# A nanobody against a bacterial HicB-like antitoxin

The starting design is a 126-residue nanobody with no reliably modelled position on its target, a bacterial protein containing a HicB-like antitoxin domain.

Target sequence: MLTAVLTPDPDGGYVVQIVELPGVISQGDTVEEALANIREAAELYLEDATPADRAALDVHPLTTAVQVRVA

Starting nanobody: DVQLVESGGGLVQAGGSLRVSCAASGRTSTLATAGWFRQAPGKEREFVAAINLILDITYYADSVKGRFTISRDSAKNTVYLQMNSLKPEDTAVYYCAAADFFIESQPHRPARYAYWGQGTQVTVSS

This is the structural model for those sequences.
């Protein structure tokens, strides 16, 4: 189980990245399409996974919101 | 569902410059990577350059670094390869390629690209 972050694009659709695999990025017109594309990319990336990549699969990131003041 | 068409190839003298273009049509909104590959007669297809279409980060083969520049015009769905200081060794068919995802460390791998153009010939005379 890996952690995907989706960011809406101003022109519509979503950019998607994997928290555990920061070099893997994709996009889609819908959430479902973005998730399908990033899953395929993550699977391809992990075909040549380094020991560090495999260790990252066992890390369960915590996600939360933090309040910040914008100057 | 995505079609890529290269243009701008031709004959140029060594030391000269040329810009090739790759126009994308069809369902282009999900493309995340575009790249250029080239193949000379009797040789394997080799990586030239790639661009992450989401972050605009570029990658180059060592043999072209400092001489070639990949760029894009998102309004036109077009990717460019500006080739300066051309050498006879740059003679090849140049292929545009694209993918629905970007994988850092792997933009040089042809197998990561789902869509390919027909190629445009670049010939550099000595």
């Amino acid at each position: 189980m890996l952690t995907a972050v989706l960011t809406p694009d101003p022109d519509g659709g979503y950019v998607v990245q994997i928290v555990e695999l920061p070099g893997v990025i994709s996009q889609g017109d819908t959430v479902e399409e973005a998730l399908a594309n990033i899953r395929e990319a993550a699977e391809l990336y992990l075909e040549d996974a380094t020991p560090a990549d495999r260790a990252a699969l066992d890390v369960h990131p915590l996600t939360t919101a933090v309040q910040v003041r914008v100057a | 569902d995505v079609q890529l068409v290269e243009s701008g190839g031709g004959l140029v003298q060594a030391g000269g410059s040329l810009r090739v273009s790759c126009a994308a049509s069809g369902r282009t909104s999900t493309l995340a990577t575009a790249g250029w590959f080239r193949q000379a007669p009797g040789k394997e297809r080799e990586f030239v350059a790639a661009i992450n279409l989401i972050l605009d980060i570029t990658y180059y083969a060592d043999s072209v670094k400092g001489r070639f520049t990949i760029s894009r015009d998102s309004a036109k769905n077009t990717v460019y390869l500006q080739m300066n200081s051309l050498k006879p060794e740059d003679t090849a068919v140049y292929y545009c390629a694209a993918a629905d995802f970007f994988i850092e460390s792997q933009p040089h791998r042809p197998a990561r690209y789902a869509y390919w153009g027909q190629g445009t010939q670049v010939t550099v005379s000595s």

All structures and changes in binding here come from computation, not experiment. Residues are numbered sequentially along each chain, not by an antibody scheme. Each design is made from the template, the best design so far.

## The CDR2 and CDR3 loops

What happens with I54L in the binder's CDR2 and I103F in its CDR3?

Prediction: The design is a poorer predicted binder. Both side chains stay hydrophobic but change shape. Neither complex is placed reliably, so contacts cannot explain the loss.

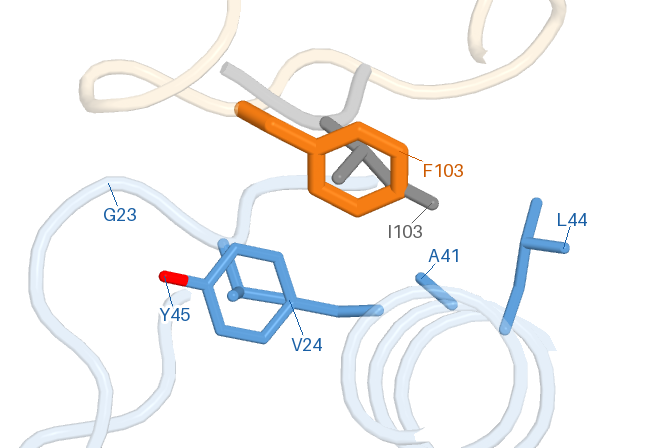
I103F near target V24, A41 and Y45, with the old side chain gray, the new one orange and target residues blue. Here and below, any dashes link polar atoms that lie close in one sampled model; the discussion ignores those that don't recur across predictions.

What does F102K do in CDR3?

Prediction: The predicted effect is negative. A flexible, charged side chain replaces an aromatic ring. Lost hydrophobic surface may matter, but the binding geometry remains uncertain.

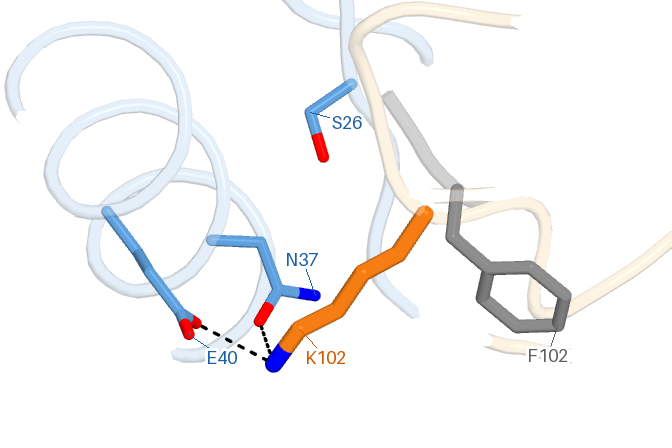
F102K near target S26, N37 and E40, with the old binder overlaid on the new pose.

How do D100H and S105A, both in CDR3, fare?

Prediction: Predicted binding is about the same, and the template stays. Removing a negative charge and a hydroxyl leaves the placement unresolved.

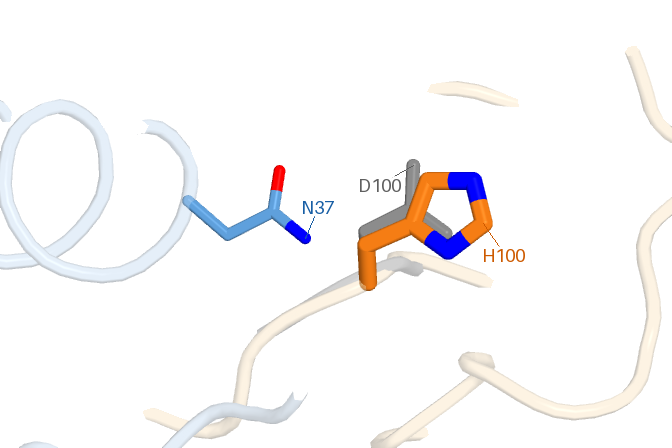
D100H beside target N37.

What follows from F101V and E104D in the same loop?

Prediction: This is a poorer predicted binder. Both side chains shrink, but there are no dependable contacts to interpret.

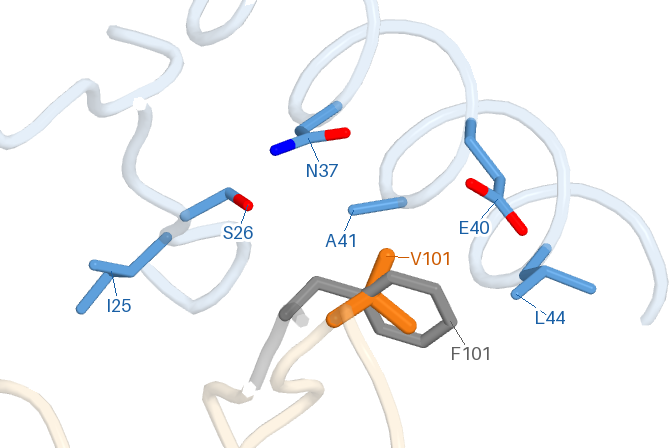
F101V near target E40, A41 and L44.

What if D100H is paired with L55E in CDR2?

Prediction: The predicted effect is positive, and this design becomes the template. A defined pose emerges along a target strand: binder E55 rests against target I25, and binder H100 makes a backbone hydrogen bond to target S26. D100H brings no gain alongside S105A, so L55E or the combination may be responsible.

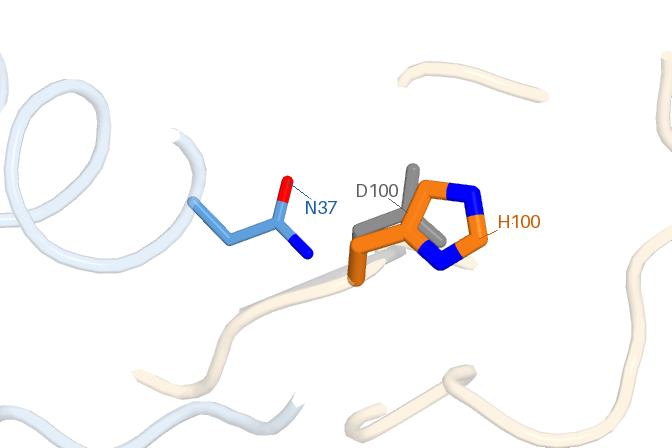
D100H with target N37.

## The hydrophobic contacts and their surroundings

What does A114G do at the end of CDR3?

Prediction: The predicted effect is neutral, so the template keeps A114. Neither residue holds a lasting contact with the target, which may explain why the methyl group is dispensable.

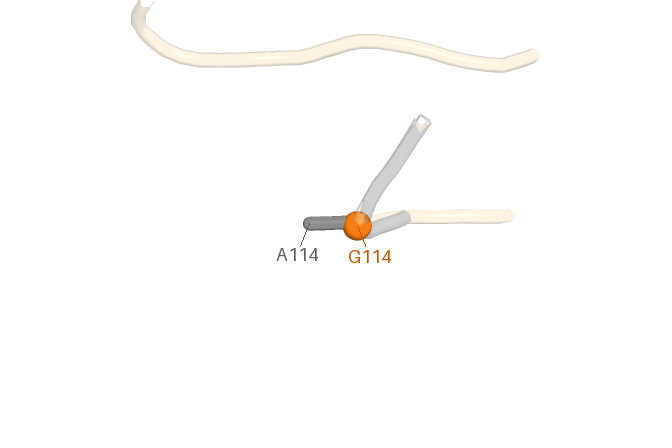
A114G, with no target residue close enough to draw.

How does the template respond to I54T and I103V?

Prediction: The result is a far poorer predicted binder. In the template, I54 lies against target strand residues V15, I25, S26 and Q27, while I103 nestles among target V24 and helix residues A41 and Y45. The variant has no reliable placement. Smaller, polar threonine and shorter valine probably fill these sites less well, though their effects cannot be separated.

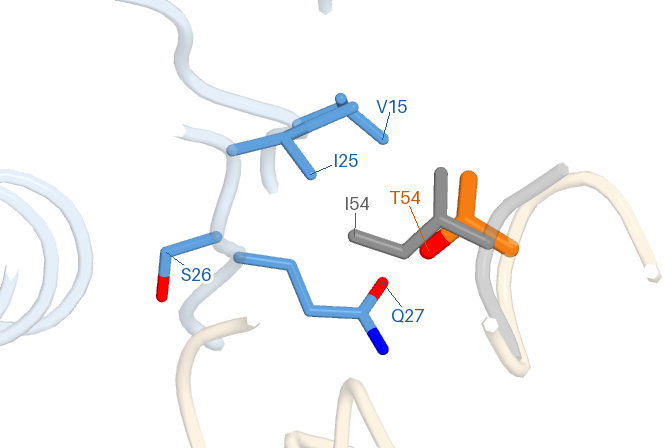
I54T overlaid on the earlier pose, near target V15, I25, S26 and Q27.

What comes of P107A in CDR3?

Prediction: This is a far better predicted binder and the new template. Neither residue steadily touches the target, so contacts do not explain the gain. Proline restricts the backbone, and alanine may let the loop settle more favorably.

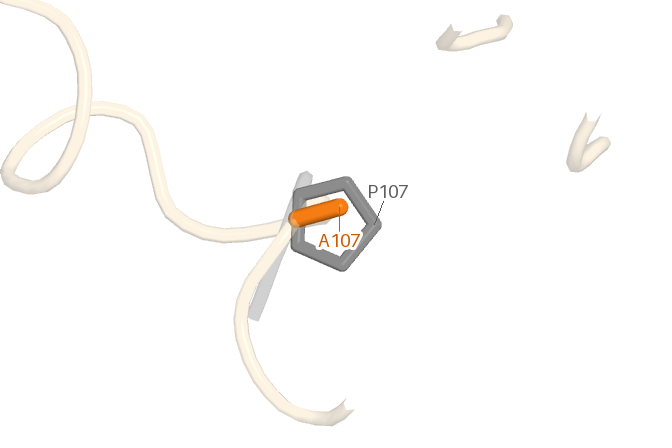
P107A, with no target residue within drawing range.

What happens when F101Y and Q106Y place tyrosines in CDR3?

Prediction: The predicted effect is strongly negative. Binder Y101 meets target E40, A41 and L44, as F101 does. Binder Q106 only grazes target L44, Y45 and D48, whereas Y106 presses against Y45 and hydrogen-bonds to its backbone. Binder R112 also gains a salt bridge with target E47. These contacts do not explain the loss, though burying a hydroxyl at position 101 could be costly.

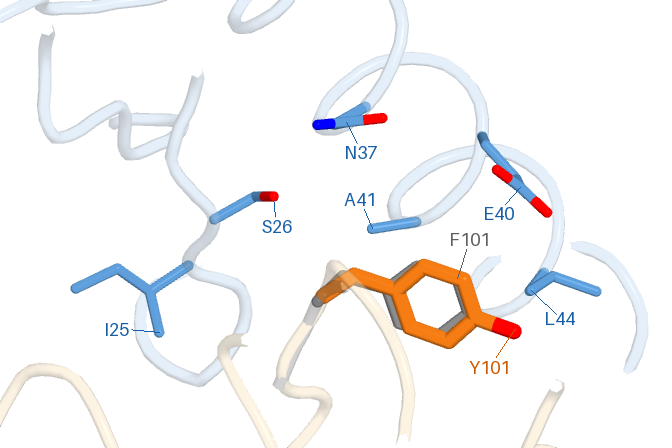
F101Y near target E40, A41 and L44.

## CDR1 and the helix-facing side of CDR3

What do T30S and T33A do in CDR1?

Prediction: They give a better predicted binder, and both enter the template. Binder T30 lies against target Q27 and G28, while S30 instead hydrogen-bonds to target E33. Binder position 33 makes no lasting contact before or after, and binder H100 gains packing against target N37. A small hydroxyl side chain plausibly suits this acidic edge, but neither substitution is tested alone.

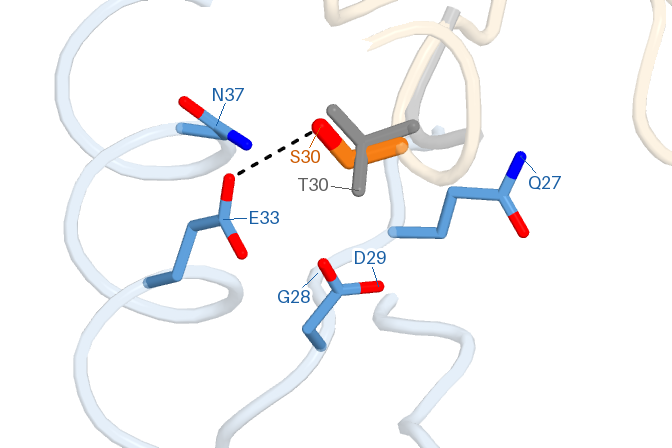
T30S near target Q27, G28 and E33.

How does S29R in CDR1 fare with Q106L in CDR3?

Prediction: The predicted effect is negative. Binder S29 hydrogen-bonds to target D29. R29 forms a salt bridge there, plus hydrogen bonds to the backbone of target G12 and from its own backbone to target Q27. Binder position 106 shifts from target Y45 to D48, H100 leaves target N37, and R112 loses its hydrogen bond to the backbone of target L44. The CDR3 losses may outweigh the CDR1 gains.

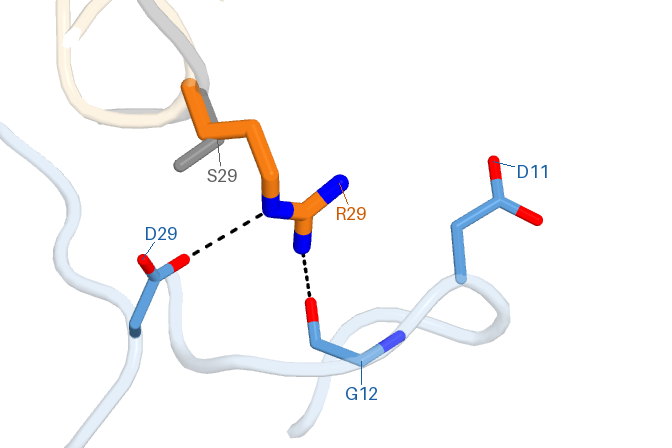
S29R near target D11, G12 and D29.

What results from S30R with F101I?

Prediction: The design is a poorer predicted binder. Binder R30 gives up serine's bond to target E33 and only brushes Q27 and D29. Binder I101 meets target N37 and A41, without the ring's reach to E40 and L44. Binder H100 and Q106 also lose their packing against target N37 and Y45, respectively. A looser fit along the helix is a plausible cause.

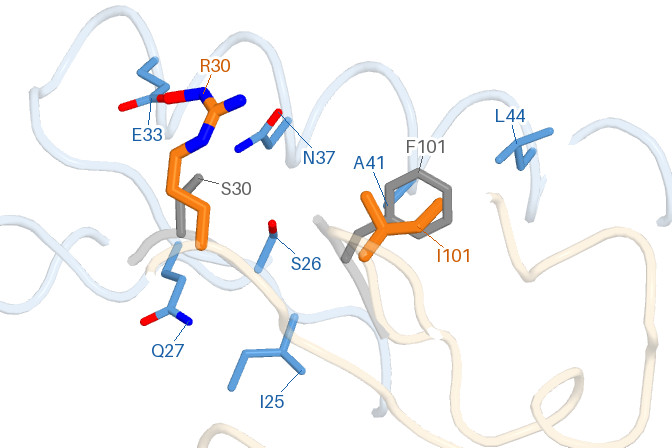
F101I and S30R near target Q27, E33, N37 and A41.

## The target's strand and helix surfaces

What is the effect of N52Y in CDR2 with I103T in CDR3?

Prediction: The predicted effect is large and negative. Binder N52 only skims target I25, while I103 sits among target V24, A41 and Y45. After substitution, the pose is uncertain. Threonine may be too small and polar for that patch, and tyrosine may add crowding.

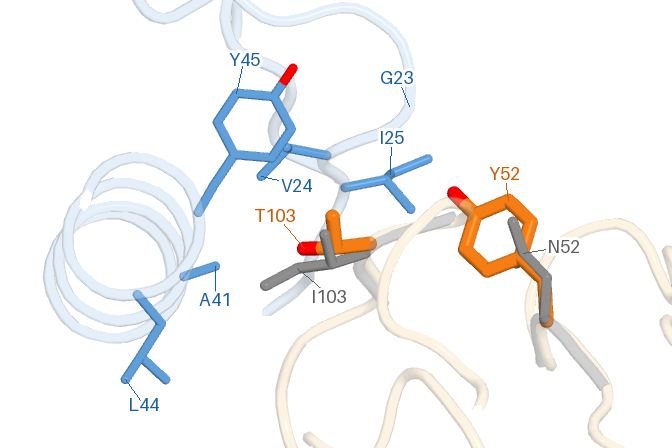
I103T and N52Y overlaid on the earlier pose, near target V24, I25, A41 and Y45.

What if S29R accompanies I103G?

Prediction: This is a much poorer predicted binder. The template's S29 bonds to target D29, and its I103 contacts target V24, A41 and Y45, but the variant cannot be placed reliably. S29R also appears in a milder loss, which suggests that removing the isoleucine side chain does much of the damage.

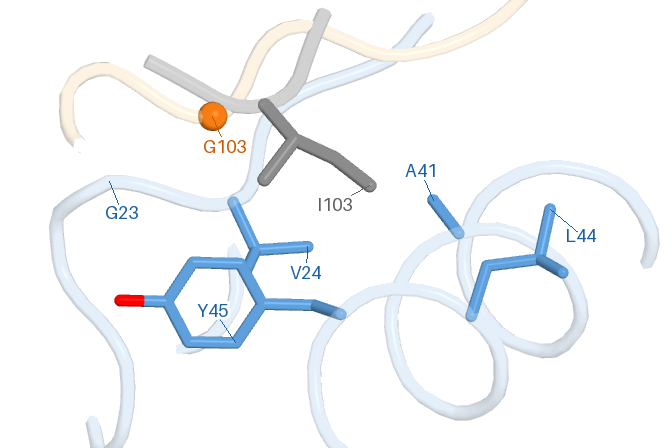
I103G near target V24, A41 and Y45.

How do I54K in CDR2 and R112I in CDR3 fare?

Prediction: Their predicted effect is strongly negative. Binder K54 keeps isoleucine's packing with target V15 and Q27, adding a hydrogen bond to Q27 and a salt bridge with D9, but leaves I25 and S26. Binder I112 scarcely reaches target L44, which R112 both lies against and hydrogen-bonds to.

Elsewhere, binder H100, F101 and Q106 gain contacts with target Q27, S26 and the Y45 backbone, respectively, while binder S29, S30 and L31 lose their hydrogen bonds. The rearranged interface apparently fails to repay these losses.

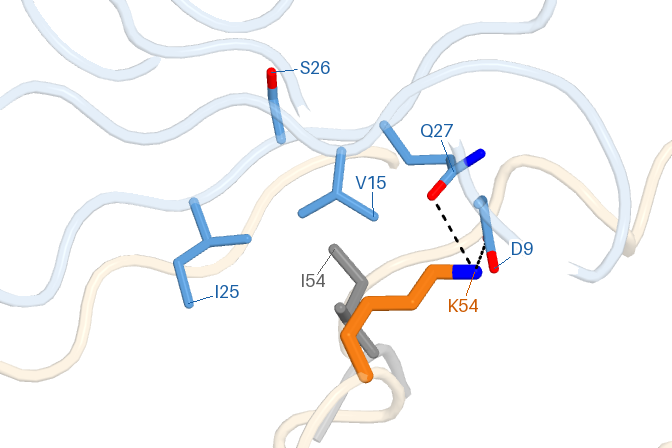
I54K near target D9, V15 and Q27.

What happens with S30L and I54D?

Prediction: The design is a far poorer predicted binder. Its placement is unresolved. Leucine lacks serine's hydroxyl for bonding to target E33, and charged aspartate probably suits target V15 and I25 less well than isoleucine does.

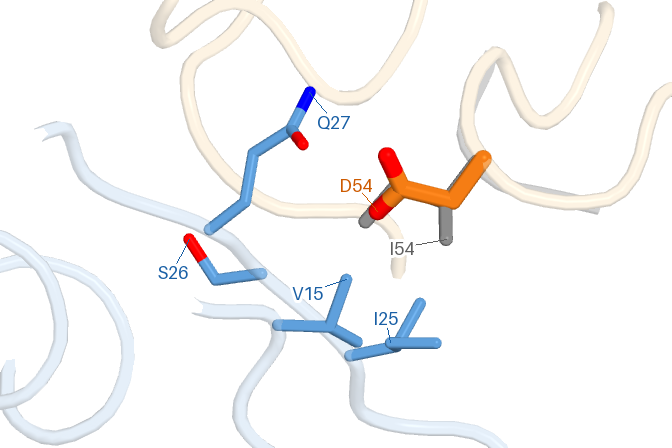
I54D overlaid on the earlier pose, near target V15, I25, S26 and Q27.

## The whole interface

The best design carries T30S, T33A, L55E, D100H and P107A. It is a far better predicted binder than the start, and its interface is modelled with moderate confidence.

Final nanobody: DVQLVESGGGLVQAGGSLRVSCAASGRTSSLAAAGWFRQAPGKEREFVAAINLIEDITYYADSVKGRFTISRDSAKNTVYLQMNSLKPEDTAVYYCAAAHFFIESQAHRPARYAYWGQGTQVTVSS

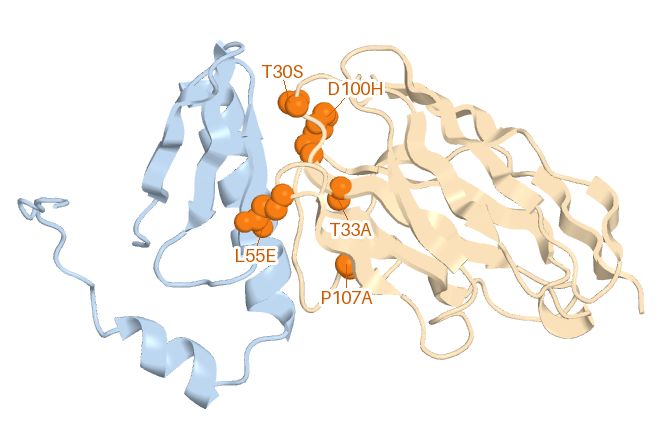
The final complex, with the target pale blue, the binder pale orange and side chains that differ from the start as orange spheres.

The predictions favor a CDR3 that runs along the target's strand, with backbone hydrogen bonds from binder H100, F102 and E104 to target S26, I25 and G23. They favor hydrophobic side chains around it: binder I54 against target V15 and I25, F101 against the target helix, and I103 among target V24, A41 and Y45.

At the rim, the favored residues are polar. Binder S29 and S30 bond to target D29 and E33, binder E55 and Q106 lie against target I25 and Y45, and binder R109 and R112 engage target D48 and L44. Away from direct contact, alanine is clearly preferred to proline at binder position 107.

The predictions argue against shrinking, reshaping or adding polarity to binder I54, F101 and I103, although these positions are only ever changed alongside another. They also disfavor designs that gain a salt bridge at the expense of existing packing and hydrogen bonds.